# Nanobody substitutions against a bacterial NifU family protein

Target, a bacterial NifU family protein: MAETVTSNGPAAGAGTPATEVGTPATGAGTRERVEAVLEMIRPYVQADGGDIELVDIVEDIVQIRLAGACVGCMYSMMTLQAGIERMLKEQVPEIKAVEAIPF

Starting nanobody, numbered sequentially along the chain: QVKLQESGGGLVQPGESLTLSCAVSVRVRLSTVLGWYRQAPGKQREMVASIDFFGGADYLDSVKGRFTVSRDNTKNTVKLQMNSLKPEDTAIYYCNAEDESRYPATQYWGQGTQVTVSS

The two are predicted to dock like this:
């Protein structure tokens, strides 16, 4: 297994206290801000053999699909979903929850 | 080649604040935990703070409420805001990146930055 020295693609943080990362211009709609966060995460999920798709946002609940087996990754789908929800709530405060939708 | 590089250390008075920063140039994965450790003279290195990719943080009990760790996955930096500094916080502070997706876990360390709080 190769350990590479360079992080690729866009990245966003969800530190405590939160640091805004990859945020679109002030005034961006909820969907645009959710999409920005997911785009930051997607390369890291893809590197582990998975993918994230935004399905819809209904009454401030973000519906996603988590694709693929994260073969060799430490994260279960439940842990990944919880982490995504934490990050979204911090960076897009109007979001109430994240739901995983089956393929 | 330097994979983790700390900055922001210095000499301060008790009660003052410092912000440490670490530039991370190793590959970051969802499983990569970033953190800060410290080592005072004659003591073992101890974890001060850690933060996962999604912002879940953990702290040494003696610094909880005074120190805040944060990370910026876009800039690949991790920071430690140290408030209400005490003489017992005097140490060399090291940035750490740990990836536990493999066994055994892979760790990277910075060179360290001195923080001195006068007594």
């Amino acid at each position: 297994m190769a350990e590479t020295v360079t992080s690729n693609g866009p990245a966003a943080g969800a530190g405590t206290p939160a640091t805004e990362v990859g945020t679109p211009a002030t005034g961006a709609g909820t969907r645009e801000r959710v999409e920005a966060v997911l785009e930051m995460i997607r390369p890291y999920v893809q590197a582990d053999g998975g993918d994230i798709e935004l399905v819809d946002i209904v009454e401030d609940i973000v519906q996603i699909r988590l694709a693929g087996a994260c073969v060799g990754c430490m994260y279960s789908m439940m842990t990944l979903q919880a982490g995504i929800e934490r990050m979204l709530k911090e960076q897009v405060p109007e979001i109430k929850a994240v739901e995983a939708i089956p393929f | 080649q330097v994979k983790l590089q700390e900055s922001g250390g210095g000499l301060v008075q008790p009660g003052e604040s410092l912000t440490l920063s670490c530039a991370v140039s190793v590959r970051v994965r969802l499983s990569t935990v970033l953190g800060w450790y410290r080592q005072a003279p004659g003591k073992q290195r101890e974890m001060v703070a850690s933060i996962d990719f999604f912002g879940g943080a953990d702290y040494l009990d003696s610094v909880k409420g005074r120190f805040t760790v944060s990370r910026d996955n876009t800039k690949n930096t991790v920071k430690l805001q140290m408030n209400s500094l005490k003489p017992e916080d005097t140490a060399i502070y090291y940035c750490n990146a740990e990836d536990e997706s493999r066994y055994p876990a892979t760790q990277y360390w910075g060179q360290g930055t001195q923080v001195t709080v006068s007594s």

No binder here was made or tested, and all structures and outcomes are computed predictions.

1. The binder with Leu30 to Met, in CDR1, was a far weaker predicted hit than the starting design, which remained the template. Leu30 had rested against target Tyr44, Val45 and Tyr75, with a backbone hydrogen bond to Tyr75. With methionine, no reliable binding pose emerged. The longer, more flexible side chain may have fitted this hydrophobic patch poorly.

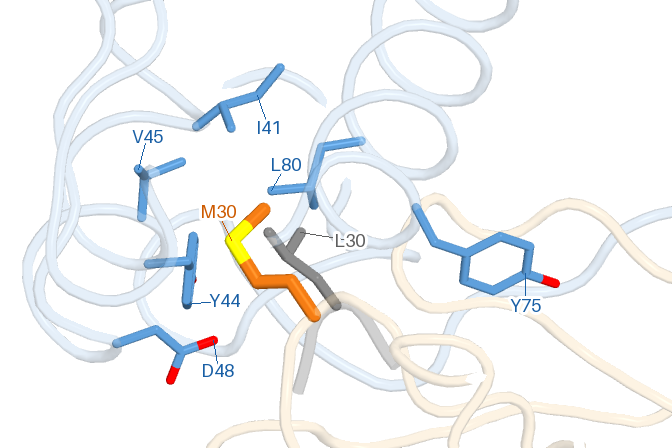
Binder Leu30 (gray) to Met (orange), with target residues in blue, including Tyr44, Val45 and Tyr75. Here and below, any dashes link polar atoms that lie close in one sampled model; only those that persist from model to model count as bonds in the text.

2. Following Thr106 to Asn, in CDR3, the binder was expected to bind about as tightly as the template, which was kept. Neither polar side chain made steady contact with the target. The pose shifted, and binder Leu30 and Ser31 lost their packing against target Tyr75 and Met74, respectively, at no evident cost.

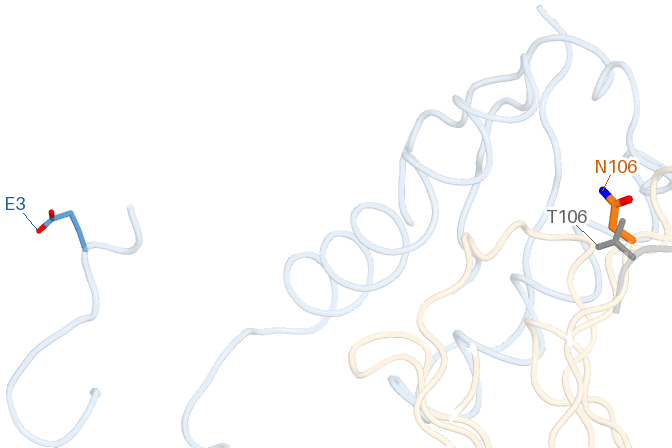
Binder Thr106 to Asn, with target Glu3.

3. With Ser31 to Pro, in CDR1, the binder was predicted to underperform the template by a wide margin. Serine had lain against target Met74, whereas the proline variant could not be placed with confidence. Proline restricts the backbone and removes its amide hydrogen, which may have distorted the loop beside binder Leu30.

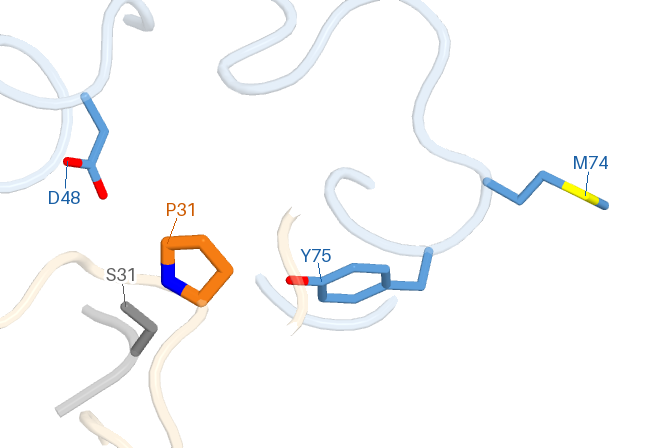
Binder Ser31 to Pro, with target Asp48, Met74 and Tyr75.

4. Of the template and the Leu30 to Pro variant, the better predicted binder was the template, by far. Leucine's contacts with target Tyr44, Val45 and Tyr75 gave way to an uncertain pose. Proline probably lacked the reach to cover this patch and may have disturbed the backbone hydrogen bond to Tyr75.

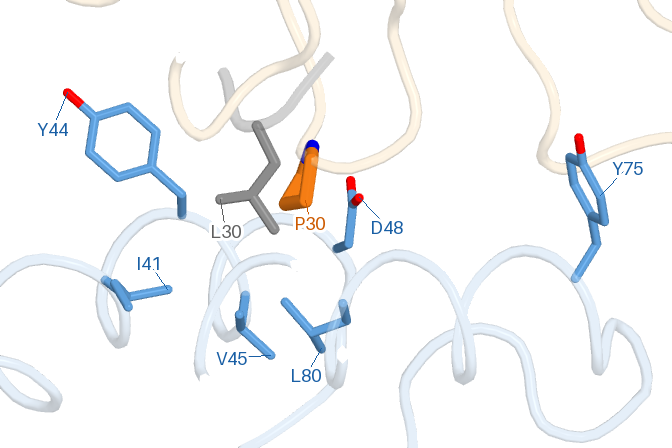
Binder Leu30 to Pro, with target Ile41, Tyr44, Val45 and Tyr75.

5. With Gly55 to His, in CDR2, predicted binding was improved. Glycine had only grazed target Arg86, while histidine packed against target Glu90 and formed a hydrogen bond with it. The pose shifted, and binder Ser31 lost its packing against target Met74. Giving the glutamate on this target helix a hydrogen bond donor plausibly outweighed that loss. This variant became the template.

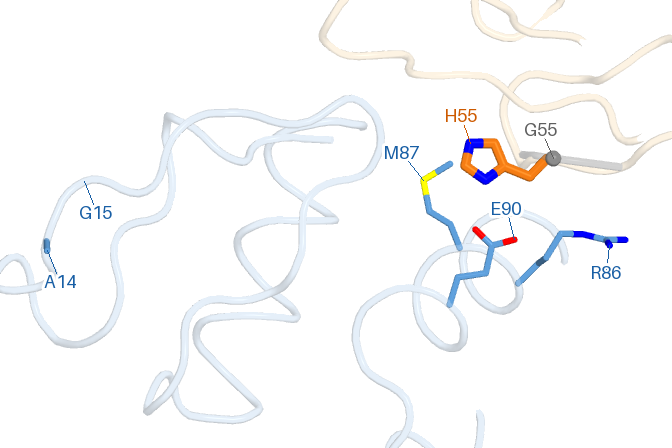
Binder Gly55 to His, with target Arg86, Met87 and Glu90.

6. The modelled interaction of the Phe54 to Met variant lost much strength against the template. This CDR2 phenylalanine had nestled among target Ile41, Tyr75, Leu80, Gly83, Ile84 and Met87. The methionine variant had no dependable pose, suggesting that a flexible hydrophobic chain could not replace a broad, rigid ring in that pocket.

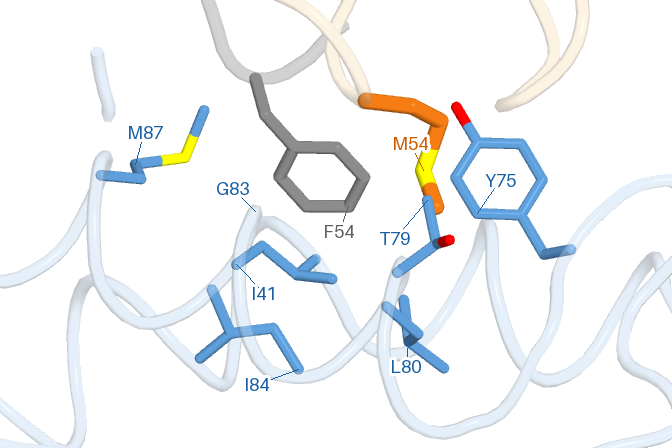
Binder Phe54 to Met, overlaid on the template's pose, with target Ile41, Tyr75, Leu80, Ile84 and Met87.

7. The binder with Ser101 to Arg, in CDR3, was a predicted hit comparable to the template. Serine had only brushed target Gly72 and Met74, while arginine formed a salt bridge with target Asp48. The cost of desolvating and ordering the long side chain may have offset the attraction. Ser101 was retained.

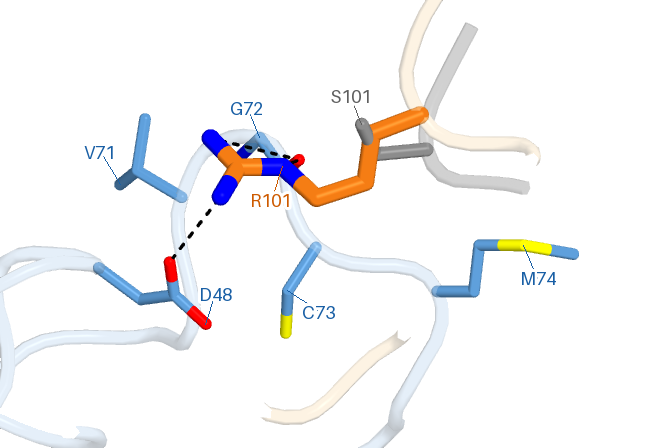
Binder Ser101 to Arg, with target Asp48, Gly72 and Met74.

8. Following Leu30 to Pro, now on the template carrying His55, the binder was expected to bind far less tightly. Here leucine had packed against target Tyr44 and Val45 and kept its backbone hydrogen bond to Tyr75. Proline again left the pose unresolved, so the added CDR2 contact apparently could not compensate for the change in CDR1.

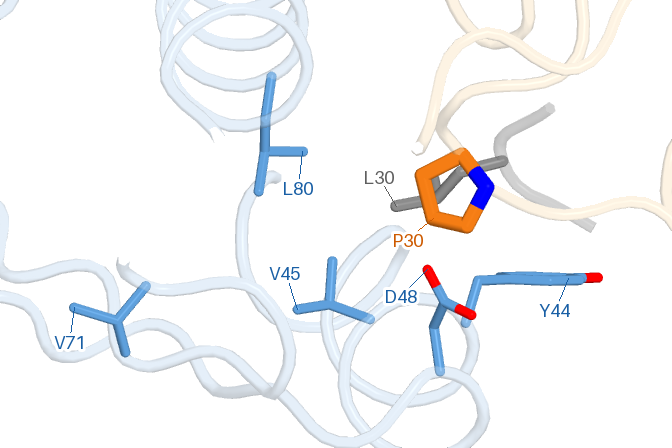
Binder Leu30 to Pro, with target Tyr44, Val45, Asp48 and Leu80.

9. With Leu30 to Val, the modelled binder greatly underperformed the template. Valine still touched target Tyr44 and Val45, but the backbone hydrogen bond to Tyr75 disappeared. In the shifted pose, binder Asp52 gained a salt bridge with target Arg86, while binder His55 stopped packing against target Glu90. The shorter side chain may have reached the patch only by seating the binder less favorably.

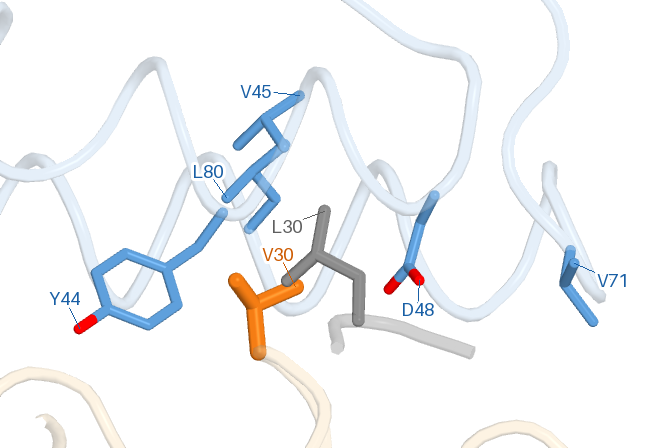
Binder Leu30 to Val, with target Tyr44, Val45, Asp48 and Leu80.

10. Between the template and the Phe53 to Val variant, the predictions strongly favored the template. The CDR2 ring had spanned target Ile41, Tyr44 and Met87, whereas valine reached only Tyr44. Binder Leu30 gained contact with target Leu80, but binder His55 lost both its hydrogen bond and its packing with target Glu90. Valine was probably too small to bridge these helical surfaces.

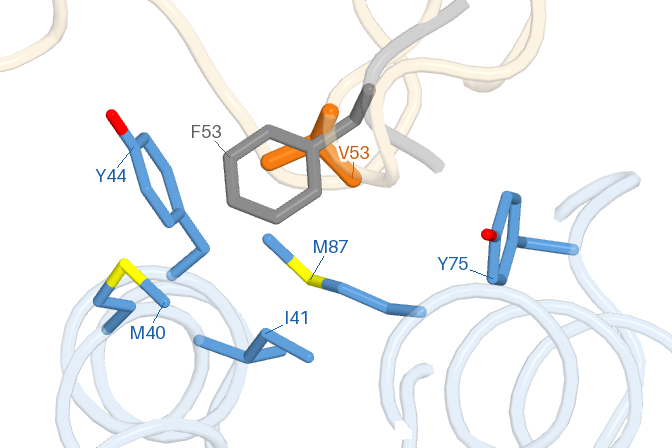
Binder Phe53 to Val, with target Ile41, Tyr44 and Met87.

11. With Phe54 to Leu, predicted binding was severely compromised. Leucine contacted target Tyr75, Thr79 and Leu80, giving up Ile41, Gly83, Ile84 and Met87. The pose moved, adding a backbone hydrogen bond between binder Phe53 and target Arg86 but separating binder His55 from target Glu90. Together with the methionine result, this suggested that the pocket needed the ring's size and shape as well as its hydrophobicity.

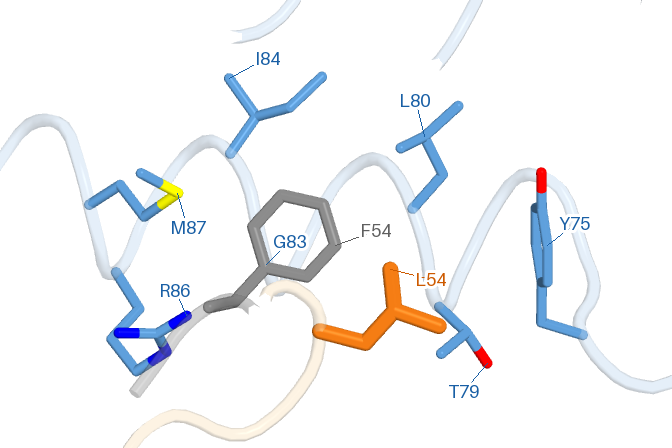
Binder Phe54 to Leu, with target Tyr75, Thr79, Leu80, Ile84 and Met87.

12. The computed interaction of the Val28 to Phe variant gained strength over the template. Both side chains at this CDR1 position only skimmed target Tyr44, so direct contact did not explain the gain. It may have come from a shift in pose, which brought binder Arg27 against target Tyr44 and let binder His55 form a hydrogen bond with target Glu20. The shift also put binder Asp72 near that similarly charged glutamate. This variant became the template.

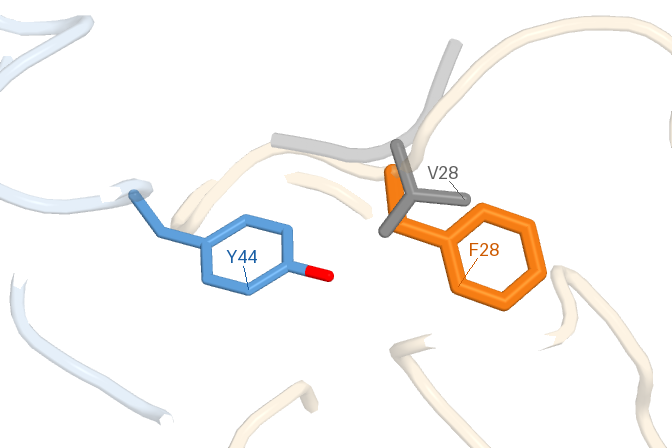
Binder Val28 to Phe, with target Tyr44.

13. The binder with Ser31 to Phe was a much weaker predicted hit than the template. Serine had made only glancing contact with target Tyr75, while phenylalanine leaned on target Ser76. As the pose shifted, binder Phe54 lost target Tyr75, and binder His55 lost its hydrogen bond to target Glu20 and its packing against Met87. The added bulk probably displaced more useful contacts.

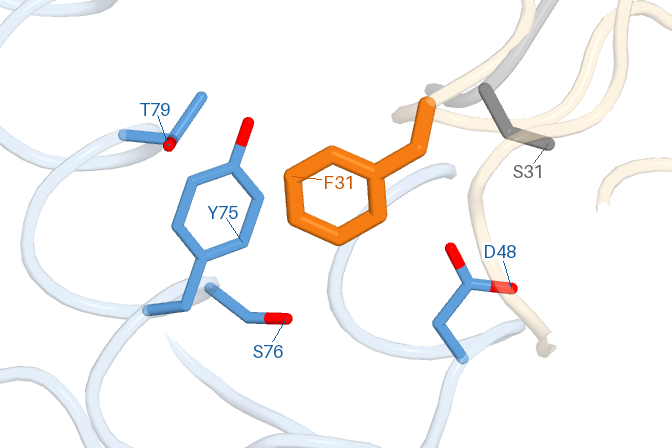
Binder Ser31 to Phe, with target Tyr75, Ser76 and Thr79.

14. Following His55 to Asp, the binder was expected to bind far less tightly than the template. Histidine had formed hydrogen bonds with target Glu20 and Glu90 while lying against Met87 and Glu90. No convincing pose was found with aspartate, whose negative charge was likely repelled by the glutamates.

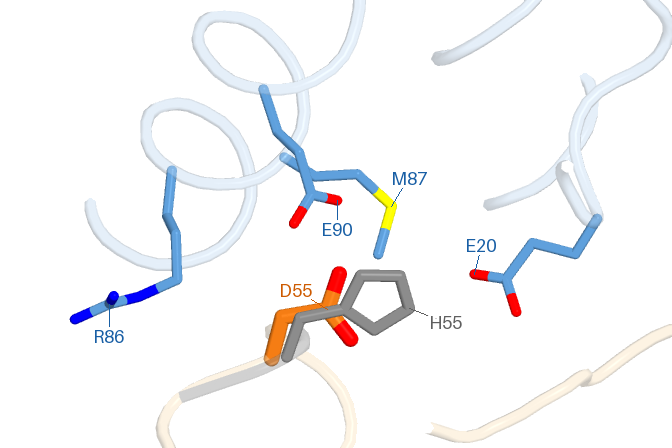
Binder His55 to Asp, overlaid on the template's pose, with target Glu20, Arg86, Met87 and Glu90.

15. With Gly56 to Pro, in CDR2, the binder was predicted to fall far short of the template. Glycine had scarcely touched target Arg86, yet the variant had no well-defined pose. Lost contact alone seemed insufficient to explain this; the loop may have needed a backbone shape that proline could not adopt.

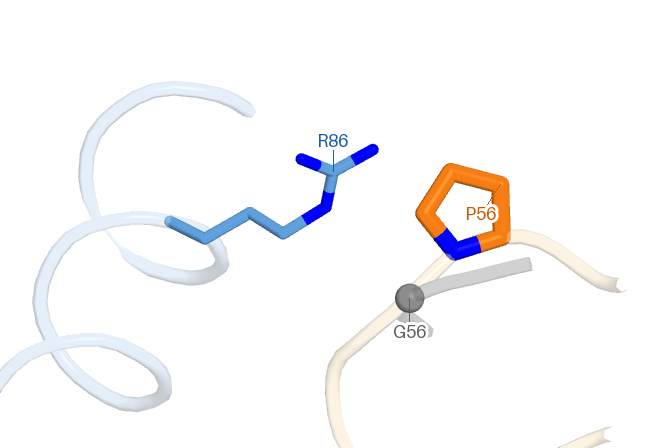
Binder Gly56 to Pro, with target Arg86.

16. Of the template and the His55 to Gly variant, the template was by far the better predicted binder. The reversion traded histidine's contacts with target Glu20, Met87 and Glu90 for a faint touch on Arg86. Binder framework residues Asp72 and Asn73 also lost packing and a backbone hydrogen bond, respectively, with target Glu20. Separating the like charges of Asp72 and Glu20 apparently did not repay these losses.

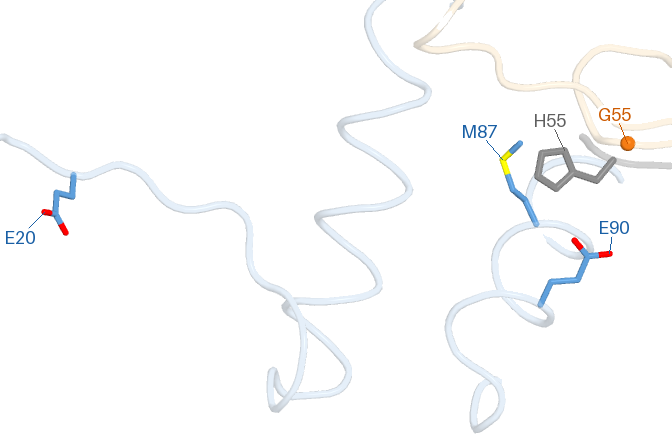
Binder His55 to Gly, with target Glu20, Met87 and Glu90.

17. With Leu30 to Glu, modelled binding was heavily compromised relative to the template. Leucine had covered target Tyr44, Val45 and Tyr75, whereas the glutamate variant could not be reliably positioned. Burying a negative charge on this hydrophobic patch, near target Asp48, was probably unfavorable.

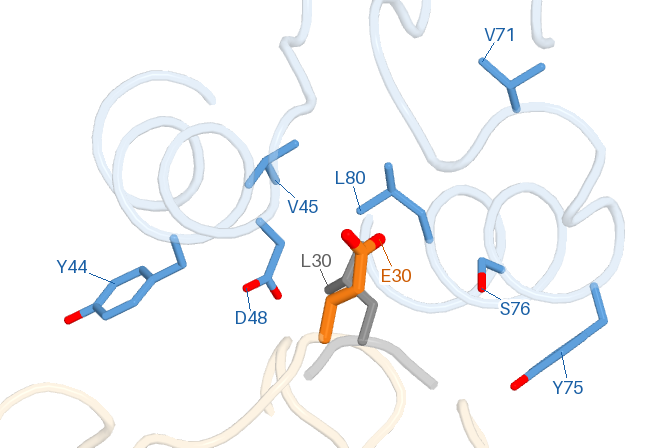
Binder Leu30 to Glu, with target Tyr44, Val45, Asp48 and Tyr75.

The best design carried Gly55 to His and Val28 to Phe. It was predicted to bind far better than the starting nanobody, and its interface was modelled with moderate confidence.

Final sequence: QVKLQESGGGLVQPGESLTLSCAVSVRFRLSTVLGWYRQAPGKQREMVASIDFFHGADYLDSVKGRFTVSRDNTKNTVKLQMNSLKPEDTAIYYCNAEDESRYPATQYWGQGTQVTVSS

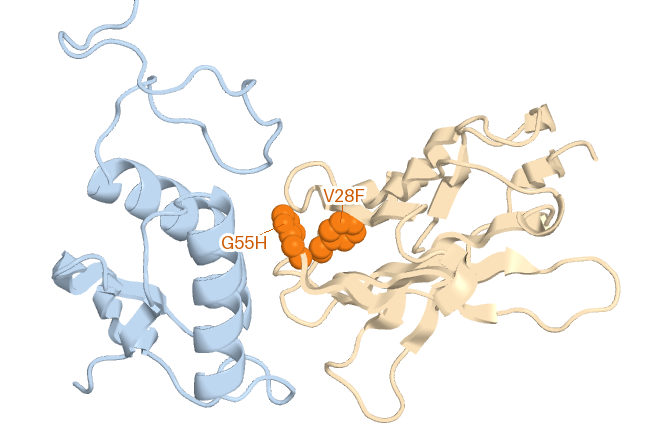
The final complex, with the target in pale blue, the binder in pale orange, and binder Phe28 and His55 side chains as orange spheres.

Overall, the predictions favored a hydrophobic center with polar contacts around it. Binder position 30 was best served by leucine against target Tyr44, Val45 and Tyr75. Positions 53 and 54 favored aromatic rings, with Phe53 on target Ile41 and Tyr44, and Phe54 in the pocket around target Leu80, Ile84 and Met87. Position 55 favored histidine, which could donate hydrogen bonds to target Glu20 and Glu90, while phenylalanine at 28 seemed to help indirectly. Binder Arg27 and Arg29 engaged target Tyr44 and Asp48, respectively, and framework residues 72 to 74 met target Glu20, although none of these was varied. The predictions disfavored smaller or more flexible side chains in the hydrophobic center, negative charge at 30 or 55, a bulky ring at 31, and proline at 30, 31 or 56.